# Side-chain swaps in a nanobody against a Corynebacterium Lsr2 family protein

A phenylalanine stands out in an aspartate-rich loop near the N terminus of the target, an Lsr2 family protein from Corynebacterium. The binder is a 118-residue nanobody directed at this loop. All structures and binding outcomes below are computed predictions, and none comes from an assay.

Target sequence: MARRYVPQIFDDLDGTELTESDATEIHFSVDGTAYMLEVSEDNARKFHEALEPFISSATKESGRGRRRSSYRNNVSSEATKARNRAIRKWANENGYHVAPRGQIKKEIIEAYDRAHPVNKDS

Starting nanobody: EVQLVESGGGLVQPGGSLRLSCTASGMIPSKNIMGWYRQAPGNQRELAATINTGGFITYADSVKGRFTISRDKNTVYLQMNSLKPEDTAVYYCHLLFRDYNGPYVQYWGQGTQVTVSS

Co-folded model of the target and the binder:
């Protein structure tokens, strides 16, 4: 009888043993900190389903300053606060409903940016 | 070295309740998963319930709504209500942790018998 040496793999959420074919790696970041989970296909589905309401409500970053200002946001938080105040002020003046605190809706930010194109030389 | 000590098994009538407990002692990382597996004669050991230190809980479909898992540090409890003859098994405490991006380490208890019979 030949022995086969196979490393044991476990689900990081529920501790069940996994085969290599059932194991899935999820790589994700929260506020710049990277994480990895090794989970079953079923727990991977649960992870994605739990995130669905947030993802479907969020703005996908496509290089539009979010990638560049994630690092710079840590260095220039006053500029970020000033921008948000300007967006809220503009939105109220242009008939958008925006809360005085919290996240500004994606559609409002996009409308503001369309109305205020960035000057390359500034 | 880690030791798992289970208690709370026994004989109970259908519809009755039992509470299992398991205490893990020794050098245990703060991030771990504890739980209960069960094995009836002639069957494979199967998950009943797990709980990690972050509060993520998993139940087997066959016990949902009847069993409740909870933990206090390194002691895990399984409250088993509305017990059925099909719940008759040896219940094993399980502890799993990962040594900081290293290999998985798991421990099993000796098992405690639960018998549901009239």
């Amino acid at each position: 009888m030949a022995r086969r040496y196979v490393p044991q793999i476990f689900d990081d959420l529920d501790g069940t043993e996994l085969t290599e074919s059932d194991a899935t790696e999820i790589h994700f970041s929260v506020d710049g900190t990277a994480y990895m989970l090794e989970v079953s296909e079923d727990n991977a589905r649960k992870f994605h389903e739990a995130l669905e309401p947030f993802i479907s409500s969020a703005t996908k970053e496509s290089g539009r300053g979010r990638r560049r200002s994630s690092y710079r946001n840590n260095v220039s938080s006053e500029a970020t606060k000033a921008r948000n105040r300007a967006i809220r002020k503009w939105a109220n003046e242009n008939g958008y409903h925006v809360a005085p605190r919290g996240q500004i809706k994606k559609e409002i930010i996009e409308a503001y940016d369309r109305a205020h194109p960035v000057n390359k030389d500034s | 070295e880690v030791q798992l000590v289970e208690s709370g098994g026994g004989l109970v009538q259908p519809g009755g309740s039992l509470r299992l407990s398991c205490t893990a002692s020794g050098m245990i990382p703060s991030k771990n998963i504890m739980g209960w597996y069960r094995q009836a004669p002639g069957n494979q050991r199967e998950l009943a319930a797990t709980i990690n230190t972050g509060g993520f809980i998993t139940y087997a479909d066959s016990v949902k709504g009847r069993f409740t898992i909870s933990r206090d540090k390194n002691t895990v409890y399984l409250q088993m209500n509305s017990l059925k003859p099909e719940d008759t098994a040896v219940y094993y405490c399980h502890l799993l942790f990962r040594d900081y991006n290293g290999p998985y380490v798991q421990y099993w208890g000796q098992g405690t018998q639960v018998t549901v019979s009239s």

Numbering runs sequentially along each chain and follows no antibody scheme. In the starting model, the binder's Leu96, Tyr104 and Gln106 in CDR3 surround the target's Phe10. Binder residues Ile33 in CDR1 and Thr50, Phe56 and Thr58 in CDR2 cover the target's Leu13 to Gly15. Each step swaps residues in the incumbent, the best design so far.

## Phe56Ile + Leu96Gly + Tyr104Leu

Here the swaps lower predicted binding. In the incumbent, Phe56 rests on the target's Leu13, Leu96 lies against its Phe10 and Gly15, and Tyr104 packs on Phe10 while hydrogen bonding to that residue's backbone and to Asp12. The variant has no reliable pose. Losing aromatic rings, a hydroxyl and the whole side chain at 96 plausibly strips too much from the interface.

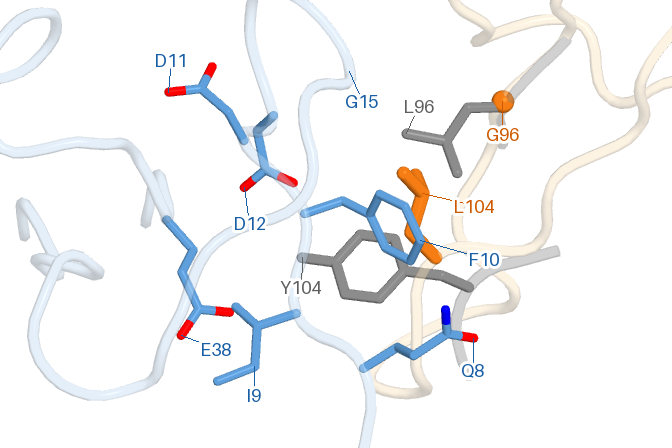
Tyr104Leu and Leu96Gly, laid onto the earlier pose near the target's Phe10, Asp12 and Gly15, with old side chains gray, new ones orange and target residues blue. Dashes in these pictures mark polar contacts in a single prediction; a bond that most other predictions lack is treated as absent in the text.

## Asn52Tyr + Phe56Trp + Thr58Arg

Set against the incumbent, this CDR2 variant shows far inferior predicted binding. Asn52 only grazes the target's Asp12 and Leu13, while Phe56 and Thr58 pack on its Leu13 and Asp14. Every replacement is larger, and the variant cannot be placed with confidence. Crowding may outweigh any attraction between arginine and the acidic loop.

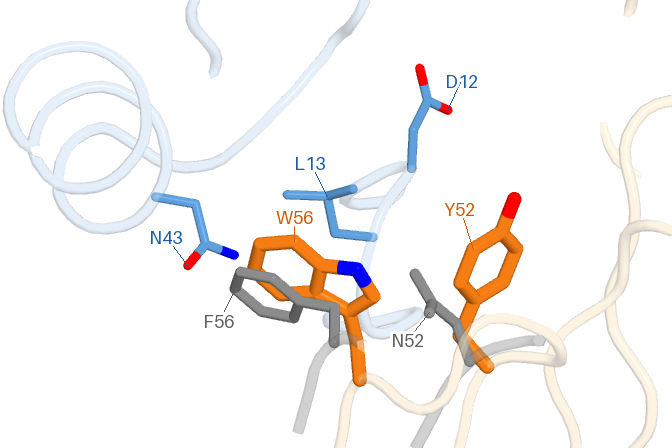
Phe56Trp and Asn52Tyr near the target's Asp12, Leu13 and Asn43.

## Ile33Val + Thr50Ser

The variant's affinity is estimated to be higher than the incumbent's, and it is carried forward. Val33 keeps isoleucine's contacts with the target's Asp14 and Gly15 and adds Leu13. Ser50, like threonine, packs on Asp14 and hydrogen bonds to its backbone. The binder's framework Tyr37 gains a hydrogen bond to the target's Gly15 backbone. Each swap removes a methyl group, which may let the loop settle closer, although neither can be credited alone.

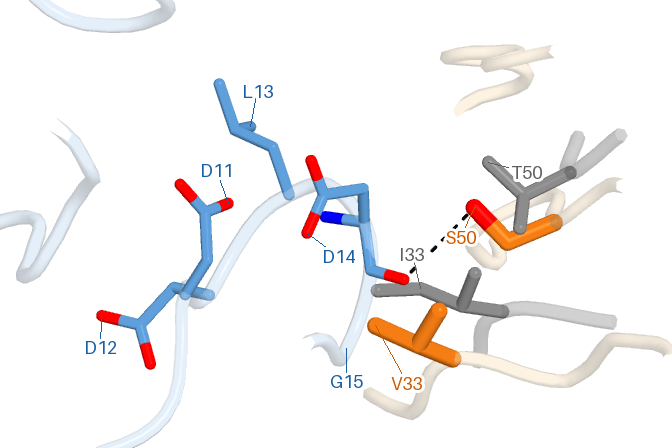
Ile33Val and Thr50Ser beside the target's Leu13, Asp14 and Gly15.

## Tyr104Trp

Here the CDR3 swap reduces predicted binding. Tyr104 packs on the target's Ile9 and Phe10 and hydrogen bonds to the Phe10 backbone and Asp12. Tryptophan packs on Phe10 and Asp12 without those bonds, and the bond from the binder's Tyr37 to the target's Gly15 also goes. In this setting, the larger ring apparently fails to make up for the lost polar contacts.

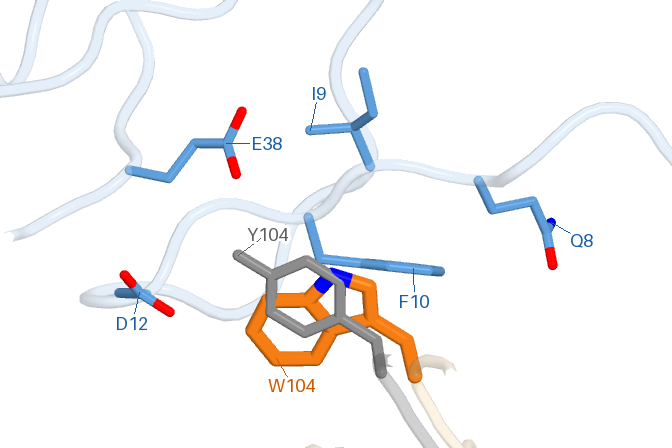
Tyr104Trp near the target's Ile9, Phe10 and Asp12.

## Val33His + Asn52Glu + His94Ser

Compared with the incumbent, the variant's modelled binding is much weaker, and no dependable pose emerges. Val33 sits against the target's Leu13 to Gly15, whereas Asn52 and CDR3's His94 only brush the loop. Histidine may be too bulky at 33, and glutamate at 52 would bring negative charge near the target's Asp12.

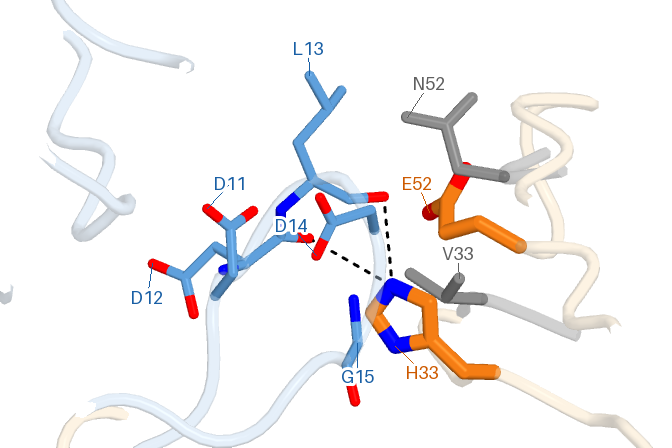
Val33His and Asn52Glu by the target's Asp12 to Gly15.

## Val33Ile + Gln106Ala

Estimated affinity falls below the incumbent's. The pose shifts, and the restored Ile33 touches the target's Asp12 in place of Leu13 while keeping Asp14 and Gly15. Ala106 gives up glutamine's packing on the target's Phe10 and forms a backbone-to-backbone hydrogen bond with its Arg4. Either the extra bulk at 33 or the reduced cover on Phe10 could be responsible.

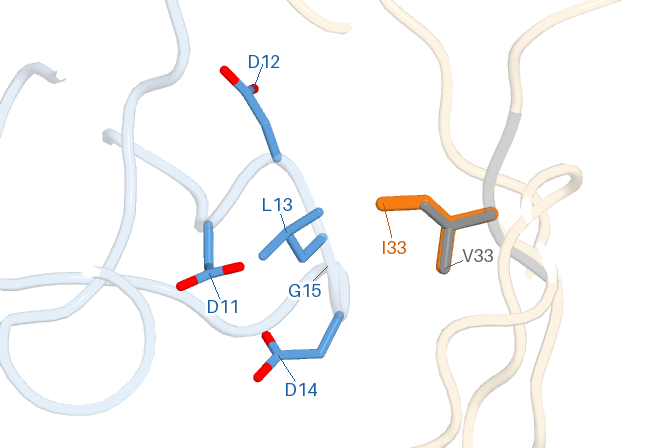
Val33Ile near the target's Asp12 to Gly15, with the old binder laid onto the new pose.

## Leu96Phe

Here the swap raises predicted binding, and the variant becomes the incumbent. Phe96 contacts the target's Phe10 and Gly15, as leucine does, but its ring probably offers Phe10 a broader surface. In CDR3, Arg98 gains a salt bridge with the target's Asp12, and Tyr104 a hydrogen bond to Glu38 in a neighbouring strand. These gains seem to outweigh the loss of Val33's packing on the target's Gly15 and of the bonds from the binder's Tyr37 and Ser50 to the loop backbone.

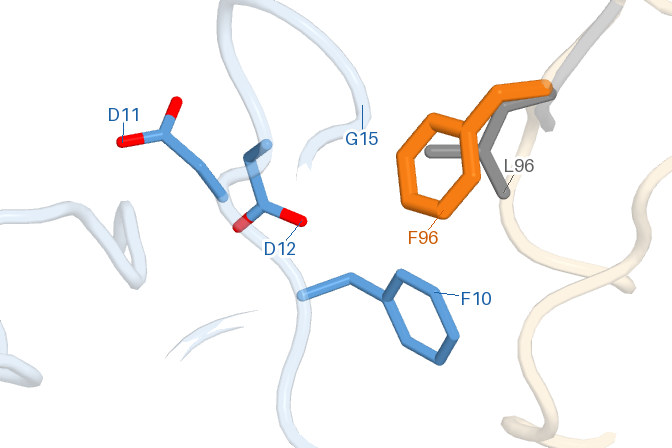
Leu96Phe near the target's Phe10 and Gly15, with the old binder laid onto the new pose.

## Tyr104Trp alongside Phe96

Set against the incumbent, the variant is indistinguishable in predicted binding and is not kept. Tyr104 now packs on the target's Phe10 and hydrogen bonds to its Glu38. Tryptophan packs on Ile9, Phe10 and Glu38 and bonds to Asp12, which the binder's Phe96 also reaches. The swap that was costly alongside Leu96 is neutral here, perhaps because it retains a polar anchor.

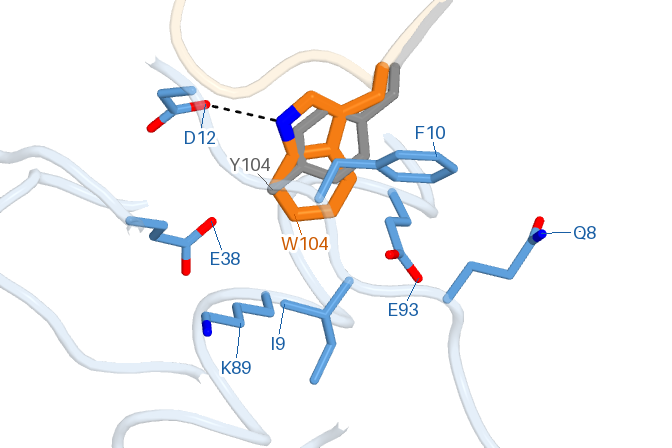
Tyr104Trp near the target's Ile9, Phe10, Asp12 and Glu38, with the old binder laid onto the new pose.

## Ser50Thr + Phe96Val + Asn101Tyr

Affinity is estimated to be lower than the incumbent's. Val96 still meets the target's Phe10 and Gly15, Thr50 adds a bond to its Asp14 backbone, and CDR3 position 101 stays clear of the target. As the pose shifts, the binder's Leu47 and Phe56 lose the target's Thr16 and Asn43, respectively. The binder's Tyr104 trades Glu38 for Asp12 and Ile9, and its Val33 regains Gly15. The smaller side chain at 96 is a plausible but unisolated cause.

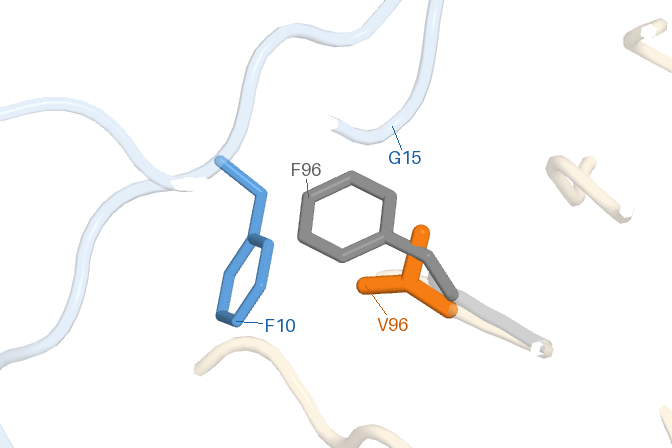
Phe96Val by the target's Phe10 and Gly15, with the old binder laid onto the new pose.

## Phe56Leu

Here the CDR2 swap weakens predicted binding. Phe56 spans the target's Leu13 in the loop and Asn43 in a helix, while leucine reaches only Leu13. Hydrophobicity alone seems insufficient, and the ring's reach probably matters.

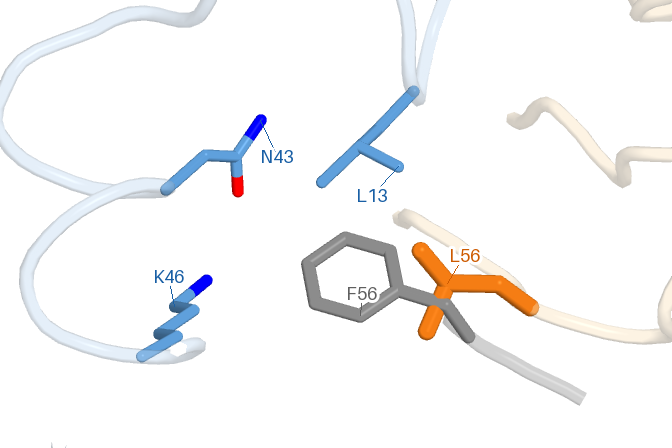
Phe56Leu near the target's Leu13, Asn43 and Lys46.

## Ser50Thr + Asn101Lys

Modelled binding matches that of the incumbent, which stays. Serine and threonine both pack on the target's Asp14, and neither side chain at 101 makes a lasting contact. The similar contacts fit the neutral outcome.

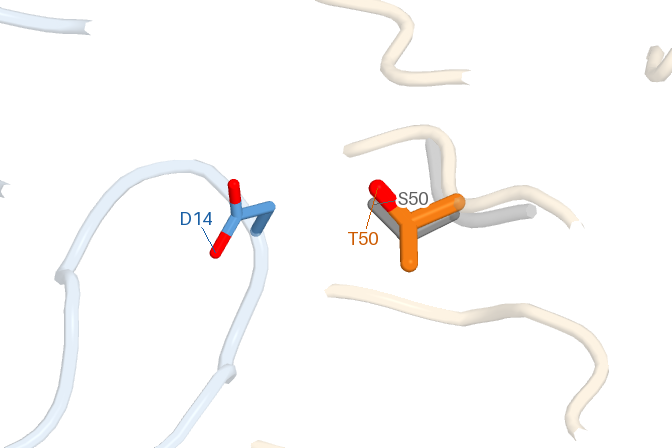
Ser50Thr beside the target's Asp14.

## Lys31Asn + Asn101Lys + Tyr104Trp

The variant's estimated affinity is close to the incumbent's, and it is not adopted. Positions 31, in CDR1, and 101 remain off the interface. Trp104 again packs on the target's Ile9, Phe10 and Glu38, and bonds to Asp12 instead of Glu38. The binder's Tyr37 recovers its bond to the target's Gly15, and Phe96 reaches the target's Asp11 and Asp12. The added contacts bring no predicted benefit.

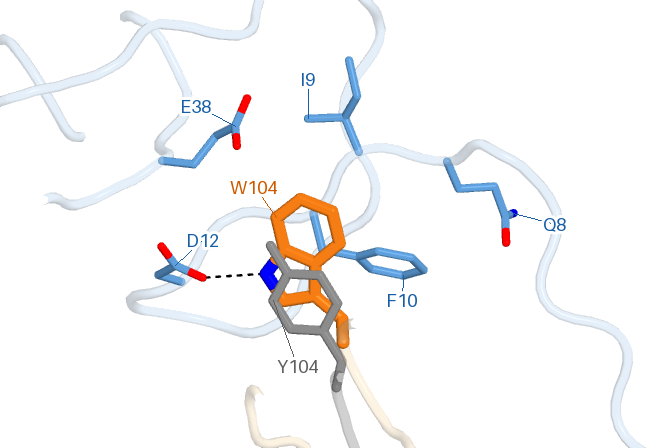
Tyr104Trp near the target's Ile9, Phe10, Asp12 and Glu38.

## Val33Tyr

Here the swap sharply lowers predicted binding. Val33 packs on the target's Asp14, and with tyrosine the complex has no trustworthy pose. This single swap suggests that the space against the loop is too tight for a ring, consistent with the earlier histidine variant.

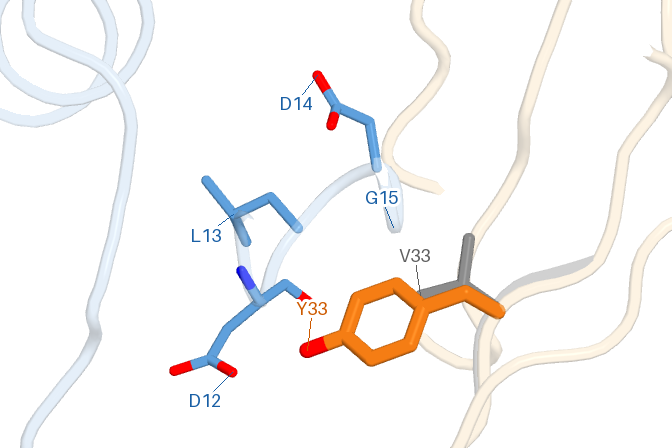
Val33Tyr by the target's Asp12 to Gly15, with the variant laid onto the earlier pose.

## Phe96Ser + Arg98Ile

Against the incumbent, the variant's computed binding is far inferior, and its placement is uncertain. Phe96 covers the target's Phe10 and Gly15, and Arg98 forms salt bridges with its Asp12 and Glu38. Serine offers little nonpolar surface and isoleucine no charge, so packing and charge pairing are probably lost together.

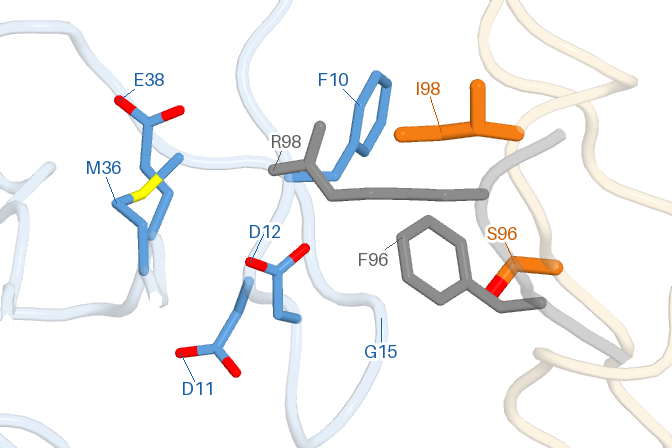
Phe96Ser and Arg98Ile near the target's Phe10, Asp12, Gly15 and Glu38.

## Phe96Gly + Asn101Tyr + Pro103Glu

Affinity is estimated to be near that of the incumbent, which is retained. Gly96 loses the target's Phe10 and Gly15, and the pose shifts. Previously unengaged CDR3 positions reach a distant part of the target sequence: Tyr101 packs on the target's Gln103 and Lys105, and Glu103 packs on and hydrogen bonds to its His97. The binder's Arg98 bonds to the target's Phe10 backbone but also lies against its like-charged Arg101, and the binder's Tyr104 loses its bond to Glu38. The new contacts may offset the missing ring, so this result does not show that position 96 is unimportant.

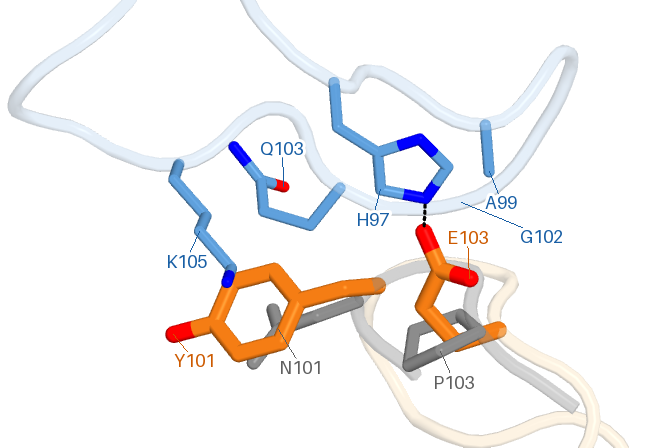
Asn101Tyr and Pro103Glu near the target's His97, Gln103 and Lys105, with the old binder laid onto the new pose.

## Ser50Ala + Asn101Lys + Pro103Gln

Here the swaps raise predicted binding and are carried forward. Ala50 packs on the target's Asp14 as serine does, while positions 101 and 103 make no stable contact before or after. The binder's Tyr37 regains its bond to the target's Gly15 backbone, and Thr58 gains one to the target's Asp14. The binder's Tyr104 picks up Ile9 but loses its bond to Glu38. A smaller residue at 50 may seat the loop better, or removing proline may relax CDR3, but the contacts cannot separate these explanations.

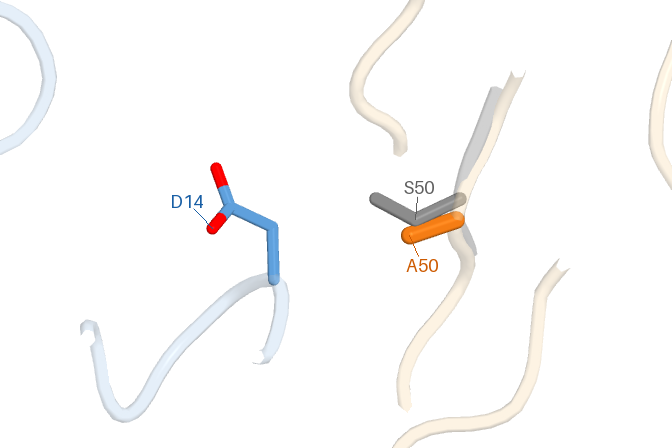
Ser50Ala beside the target's Asp14.

## Phe96Asp + Arg98Lys

Set against the incumbent, the variant shows far poorer predicted binding and adopts a different pose. Position 96 leaves the target's Phe10 and Gly15, with aspartate bonding to its Gln8 backbone instead. Lys98 pairs with the target's Glu25 and Glu38 rather than Asp12. A carboxylate likely suits neither the Phe10 ring nor the acidic loop, though lysine's share of the loss is unknown.

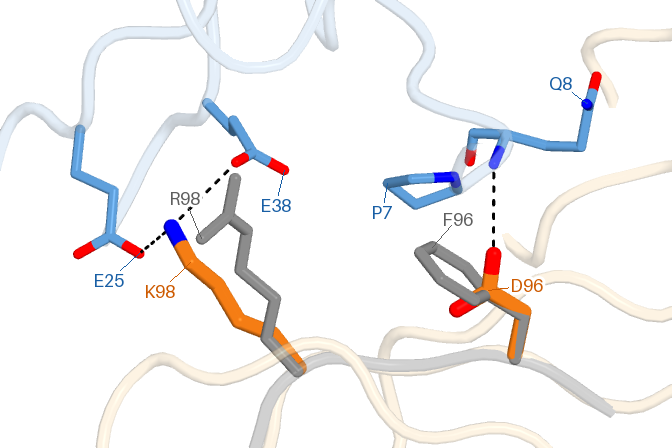
Phe96Asp and Arg98Lys near the target's Gln8, Glu25 and Glu38, with the old binder laid onto the new pose.

## The resulting design

The best design carries Ile33Val + Thr50Ala + Leu96Phe + Asn101Lys + Pro103Gln. It is predicted to bind far better than the starting nanobody, with a confidently modelled interface.

Final nanobody: EVQLVESGGGLVQPGGSLRLSCTASGMIPSKNVMGWYRQAPGNQRELAAAINTGGFITYADSVKGRFTISRDKNTVYLQMNSLKPEDTAVYYCHLFFRDYKGQYVQYWGQGTQVTVSS

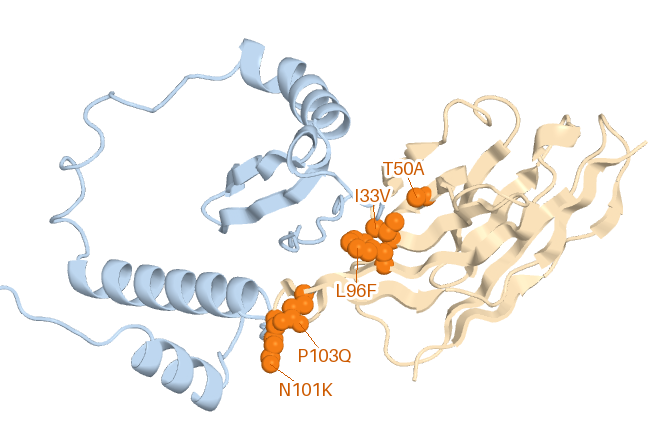
The whole final complex, with the target pale blue, the binder pale orange and side chains that differ from the start as orange spheres.

## What the target wants from a binder

The predictions favor aromatic cover for the target's Phe10, supplied by the binder's Phe96 and Tyr104 with support from Gln106. Tryptophan at 104 is at best neutral. They also favor the binder's Phe56, which spans the target's Leu13 and Asn43, and a positive charge at 98, where arginine pairs with the target's Asp12.

Against the target's Asp14, the predictions favor small side chains, with valine at binder position 33 and alanine at 50. Around them, the binder's Thr58 hydrogen bonds to Asp14, its Tyr37 bonds to the Gly15 backbone, and its Leu47 packs on Thr16. Binder positions 31, 101 and 103 make no steady contact in this pose and appear more tolerant.

The modelled results argue against a ring at 33, a smaller aliphatic residue at 56, and enlarging several CDR2 residues at once. They also disfavor a small polar or acidic residue at 96 combined with the loss of Arg98.